# Nanobody mutants against a calponin-homology (CH) domain-containing protein

Target, a CH domain-containing protein from Amniota: MNPEEQIVTWLISLGVLNSPKKIVDDPEGFLKTSLKDGTVLCKLINRLLPGSAEKYCLEPKNEADCISNIEEFLKGCALLKVEVFDPHDLYTGDQFFKVLSTLTAVNKATEGFTLCFAVM

Starting nanobody, numbered sequentially rather than by an antibody scheme: QVQLQESGGGLEQAGDSLRLSCAASGLTSSTYDMGWFRQAPGKEREFVAYIDTDGPYLYYTNSVKGRFTISRDNAKNTVYLQMNSLKPEDTAVYYCARDKQSILYFLRQNPQYWGQGTQVTVSS

Computed backbone of the complex, before any changes:
């Protein structure tokens, strides 16, 4: 399973990303679209560190809302001491490999820890 | 050889405030994250609060949010826990701790350095 598919599976298992109804033939494209507004990432960091992104924009309307949500996620990454990306790397999708690198590092850093929160 | 010493514990009434201090001796305090834990009689030690090396990133257990504030003074190698609106359930020995690694080491209760503890007792 390639890194994109592993990230998709992980996010679905945590309940922060909905399982797609169809087979995903472009996992990277699916992630770019699903993560762009930052809401899934804020849900993720709240699962890993409860209360860390308590206020985020649930229905982002513009770039500023999306960037603000991504920034909330990155604050949680700083607590985990994981190397972060620039919010625009995700929003534009132009440097998406940096986003994948950060998400892979968060997964590794929280391995075993997320199992406790999955029960709750 | 880093040493951590807590102070400021005591007997308080419910609703009162108390400030704990934790002074560190050693050379590397500016590169360490800091946190507080507590252990009530017959209970496991639990995480209370965390502050990162530079102080902008904080994290609290849910039961103390809005009542407790962690802060640090790097010039004095000291971390503080301001405890407001104290409750009898806050009664415990409070320990400070330090680690270079991430908050996860604090949440797993495995920081590298621990203090001796200071007793806080809150009567109703």

All structures and effects described here were computed, and none was confirmed by experiment.

## 1. Y105H

Y105H, in CDR3, was expected to leave affinity essentially unchanged. Neither tyrosine nor histidine made a persistent contact with the target, which probably explained the indifference. The starting nanobody remained the reference.

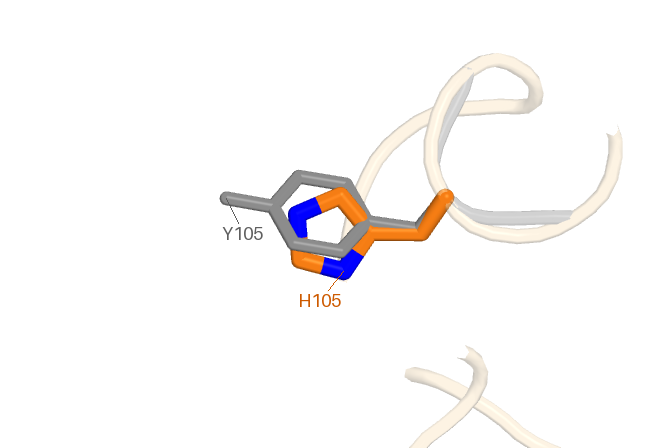
Y105H, with no target residue near enough to draw; close-ups show old side chains in gray, new ones in orange and target residues in blue. Here and below, any dashes link polar atoms that lie close in one sampled model; the text goes by what most predictions agree on, which may be fewer bonds.

## 2. S102G+I103Y

The CDR3 mutant S102G+I103Y was expected to reduce affinity sharply and was discarded. S102 had rested against target L80 and K81, and I103 against target L79, but the mutant could not be placed reliably. Glycine may have loosened the loop, or tyrosine may have crowded the hydrophobic contact.

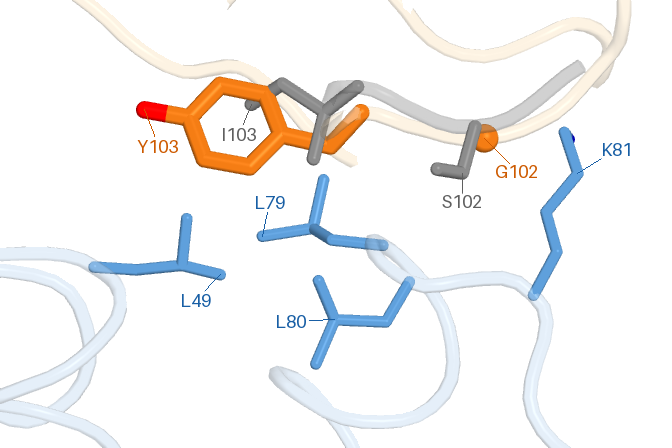
S102G+I103Y overlaid on the reference pose, beside target L49, L79, L80 and K81.

## 3. Y50L+I103L+L104V

A large reduction in affinity was expected for Y50L+I103L+L104V, which was not kept. Y50 in CDR2 and I103 in CDR3 had both met target L79, while L104 had engaged target L80, T110 and F113. No dependable binding geometry emerged despite the nonpolar replacements, suggesting that shape mattered as well as hydrophobicity.

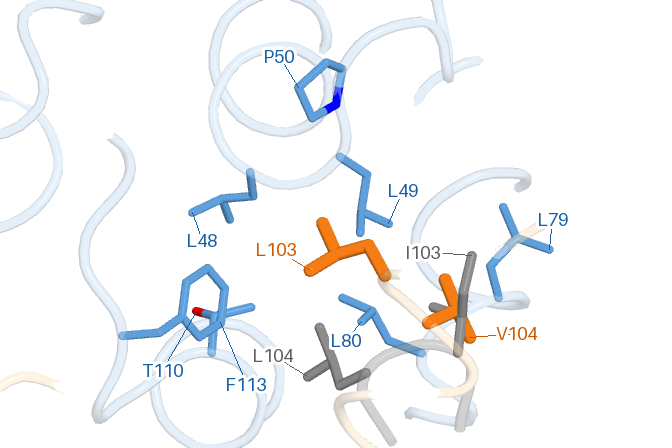
I103L and L104V among target L49, L79, L80, T110 and F113.

## 4. R108Y

R108Y, in CDR3, was expected to enhance affinity and became the reference. Arginine had only grazed target F113, whereas tyrosine packed against it, and neighboring binder residue Q109 gained a contact with the same ring. An aromatic side chain probably suited this nonpolar surface better than a flexible, charged one.

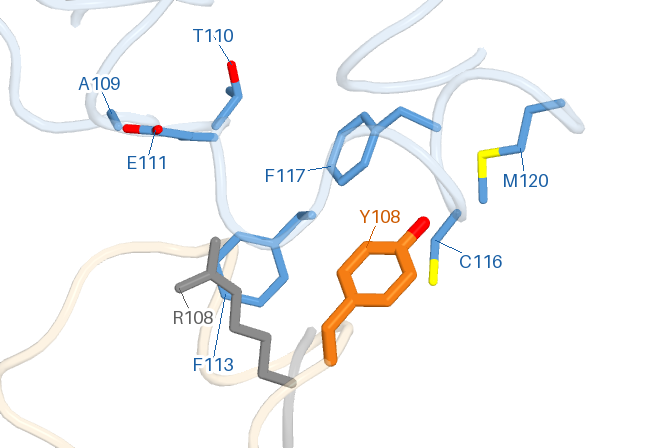
R108Y near target T110, F113, C116 and F117.

## 5. T28P+L58T+Y105H

Enhanced affinity was expected from T28P+L58T+Y105H, and this mutant became the reference. Position 28 in CDR1 made no lasting target contact before or after, and position 58 in CDR2 stayed at the fringe of target L79. H105 packed against target F113, which Y105 had not. Elsewhere, binder S102 lost its contacts with target L80 and K81, and binder I103 lost a backbone hydrogen bond to target L79.

CDR3 may thus have settled toward F113. Because Y105H alone had been neutral in the starting nanobody, any benefit from it may have depended on Y108 or the accompanying mutations.

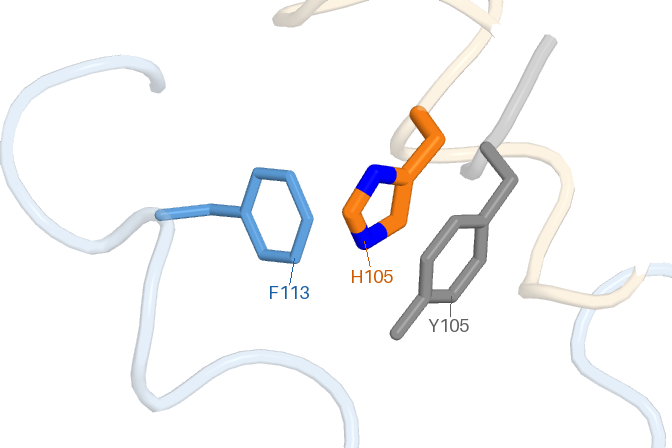
Y105H beside target F113.

## 6. T58I+Y59W+L104N

T58I+Y59W+L104N was expected to reduce affinity greatly and was dropped. T58 had been peripheral, but Y59, also in CDR2, had contacted target L49 and L79 and hydrogen-bonded to the backbone of target P50. The mutant's placement was uncertain. Tryptophan lacked the tyrosine hydroxyl, and asparagine put a polar amide where L104 had made hydrophobic contacts; either could have been costly.

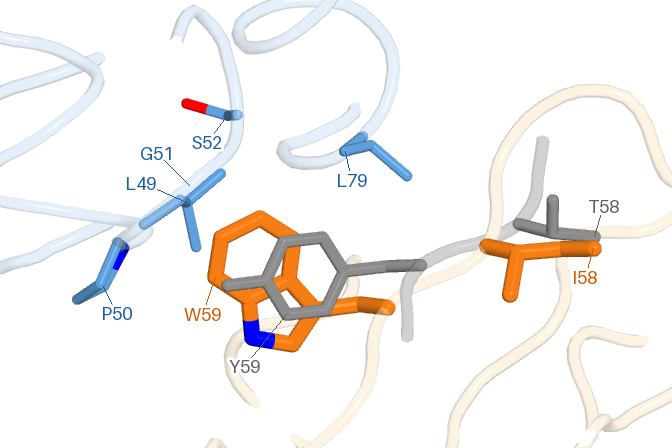
T58I and Y59W near target L49, P50, G51, S52 and L79.

## 7. T58Y+L104M+L107V

For T58Y+L104M+L107V, affinity was expected to be much reduced, so the reference stood. In CDR3, L104 had lain against target L80, T110 and F113, and L107 against target L49. No reliable complex was obtained. Flexible methionine and shorter valine may have fitted these surfaces poorly, although the bulky tyrosine at position 58 could also have contributed.

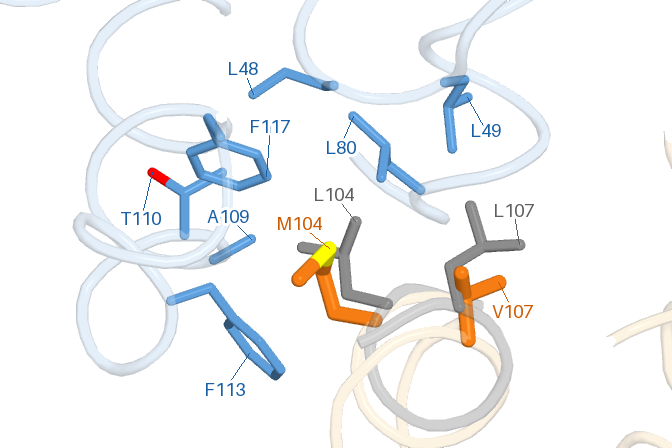
L104M and L107V superimposed on the reference pose, with target L48, L49, L80, T110 and F113.

## 8. I103M

The single mutation I103M was expected to reduce affinity severely and was not retained. Isoleucine had packed against target L49 and L79, whereas methionine left the binding geometry undetermined. Since both were hydrophobic, the compact, branched shape of isoleucine was probably what this site needed.

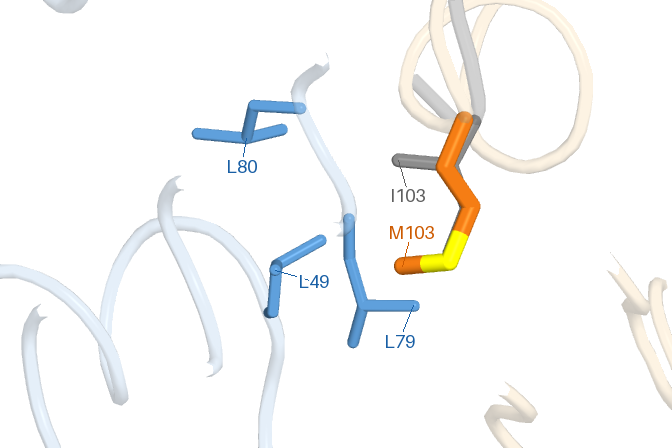
I103M beside target L49, L79 and L80.

## 9. Y108F

Y108F was set aside, with a steep reduction in affinity expected. In the reference, Y108 hydrogen-bonded to the backbone of target L48 and packed against target L48, F113, C116 and F117. Phenylalanine kept the contacts with F113, C116 and F117 but lost both the bond and the packing at L48. Only the hydroxyl had been removed, which implicated it as an anchor for CDR3.

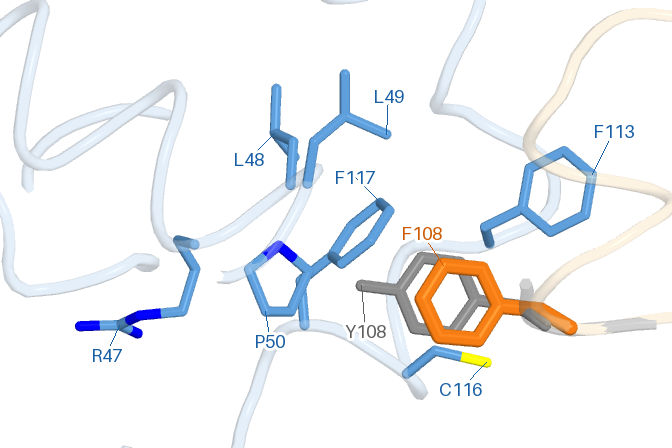
Y108F among target L48, F113, C116 and F117.

## 10. Y50A

Y50A, in CDR2, was expected to reduce affinity considerably and was not carried forward. The tyrosine had leaned on target L79, and with alanine the nanobody found no convincing position. A methyl group was presumably too small to cover that leucine or to support the nearby binder side chains.

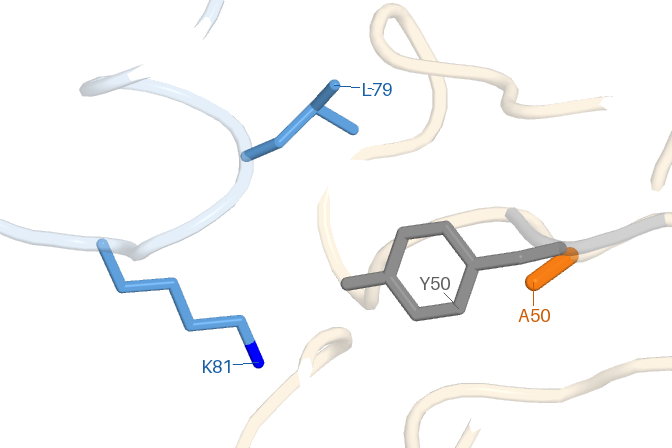
Y50A overlaid on the reference pose, beside target L79 and K81.

## 11. Y59R+L104F

Y59R+L104F was expected to reduce affinity by a wide margin, leaving the reference in place. The contacts of Y59 around target L49, P50 and L79, and of L104 around target L80, T110 and F113, gave way to an unresolved arrangement. Arginine brought charge to a largely nonpolar patch and phenylalanine added bulk, but their effects could not be separated.

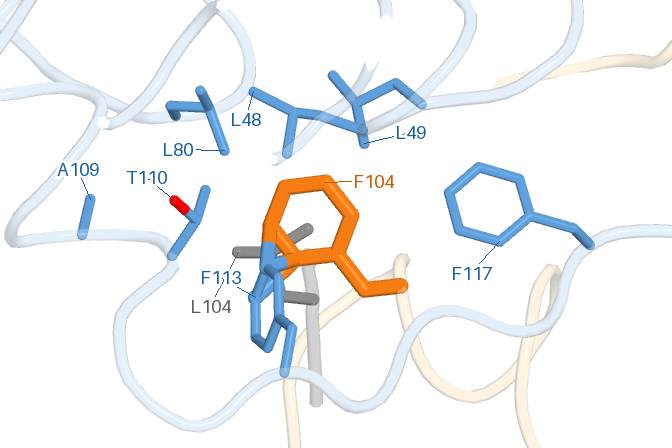
L104F near target L48, L80, T110, F113 and F117.

## 12. Y59W

On its own, Y59W was expected to reduce affinity strongly and was discarded. Tryptophan retained the packing against target L49 and L79 and spread over target P50, G51 and S52. However, the hydrogen bond to the P50 backbone disappeared, as did one from binder framework residue K65 to the backbone of target G51. Broader coverage apparently did not repay the lost polar contacts, and this mutation might by itself have accounted for the result of mutant 6.

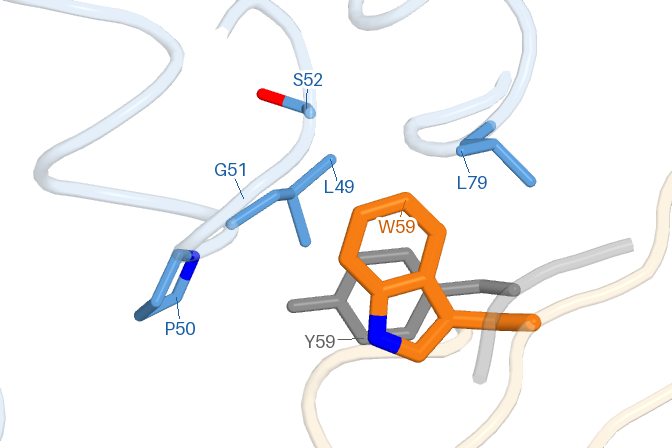
Y59W beside target L49, P50, G51, S52 and L79.

## 13. L104F+H105W

Greatly reduced affinity was expected for L104F+H105W, which was not adopted. Both original CDR3 residues had touched target F113, with L104 also reaching target L80 and T110. The mutant could not be positioned with confidence, possibly because the larger rings crowded this part of the interface.

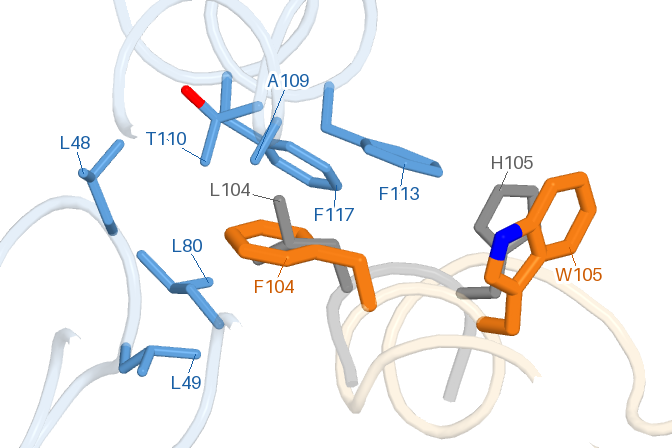
L104F+H105W near target L80, T110, F113 and F117.

## 14. Y108I

Y108I was expected to reduce affinity drastically and was dropped. Isoleucine touched only target F113, giving up the hydrogen bond to target L48 and the packing against L48, C116 and F117. The nanobody shifted, and its H105 and Q109 left F113, while its Y57, Y59 and S102 gained contacts with target K75, P50 and L80, respectively. These evidently did not compensate, again suggesting that the ring and hydroxyl of Y108 held CDR3 in place.

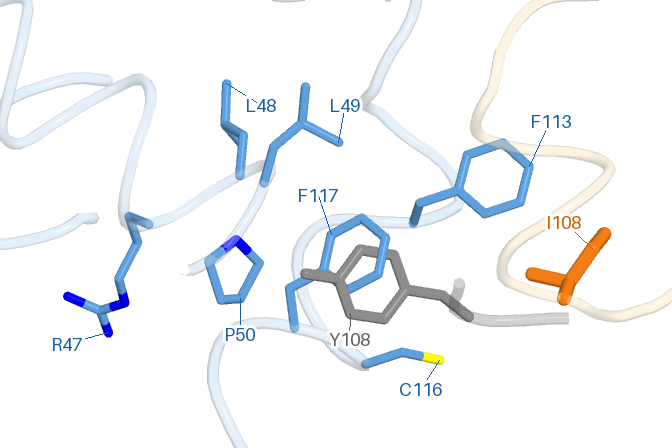
Y108I among target L48, F113, C116 and F117.

## 15. Y59L+L104Q

With Y59L+L104Q, a large reduction in affinity was expected, and the reference was retained. No trustworthy complex was predicted. Leucine at position 59 could not supply the side-chain hydrogen bond to target P50, and glutamine was probably too polar to replace L104 beside target L80 and F113. Either change might have sufficed.

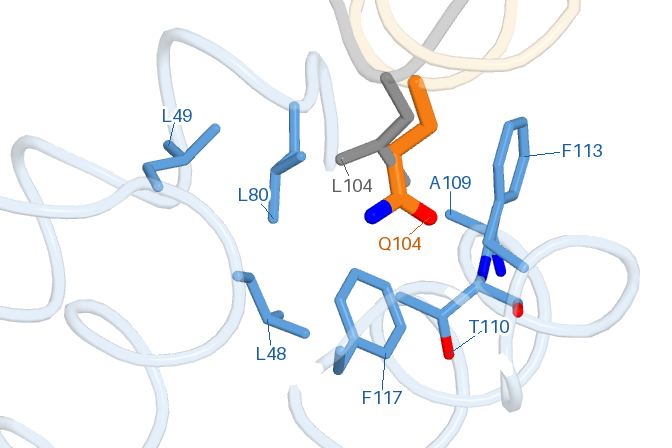
L104Q superimposed on the reference pose, near target L80, T110 and F113.

## 16. D52R+K100G

D52R+K100G was expected to enhance affinity and became the reference. Neither D52 in CDR2 nor K100 in CDR3 had engaged the target consistently. R52 hydrogen-bonded to the backbone of target A78 and lay along target K81, while G100 only brushed K81. Arginine's length probably let it reach a carbonyl that aspartate could not use, and removing the binder lysine may have offset the added positive charge near K81. Neither mutation was tested alone.

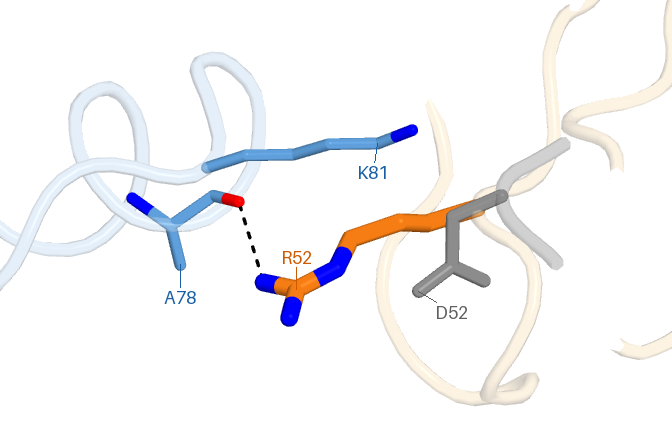
D52R beside target A78 and K81.

## Final design and target preferences

The best design carried T28P+D52R+L58T+K100G+Y105H+R108Y. Its interface was predicted with confidence, and its affinity was expected to be far higher than that of the starting nanobody.

Final sequence: QVQLQESGGGLEQAGDSLRLSCAASGLPSSTYDMGWFRQAPGKEREFVAYIRTDGPYTYYTNSVKGRFTISRDNAKNTVYLQMNSLKPEDTAVYYCARDGQSILHFLYQNPQYWGQGTQVTVSS

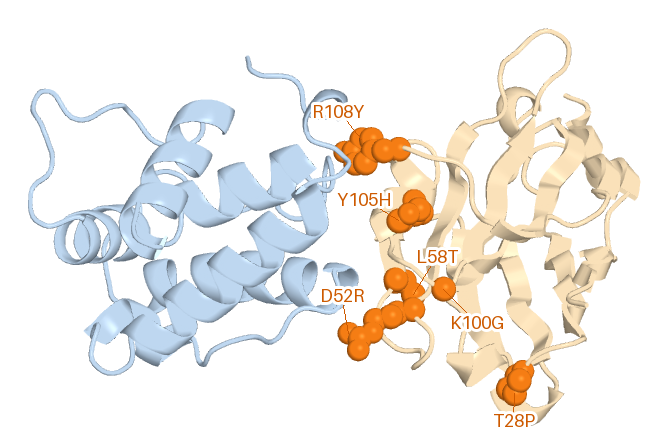
The final complex, with the target in pale blue, the nanobody in pale orange and mutated side chains as orange spheres.

The predictions favored close-fitting hydrophobic side chains over target L49, L79, L80 and F113. On the binder, these were the large ring of Y50, the branched I103, and leucines at 104 and 107, although the leucines were only ever changed alongside other residues. Binder H105 and Q109 added coverage of F113, and binder Y57 rested on target A78.

Hydrogen bonds to the target backbone appeared to secure this packing. The clearest preferences were for binder tyrosines at 108 and 59, bonding to target L48 and P50, respectively. Binder R52 and K65 similarly engaged target A78 and G51, while binder D33 kept its salt bridge with target K81.

The predictions disfavored replacing either anchoring tyrosine, even with another aromatic residue, as well as alanine at binder position 50 and methionine at 103. Every combination that replaced L104 also fared poorly. The favored route was to preserve this core and add contacts from positions that had scarcely engaged the target.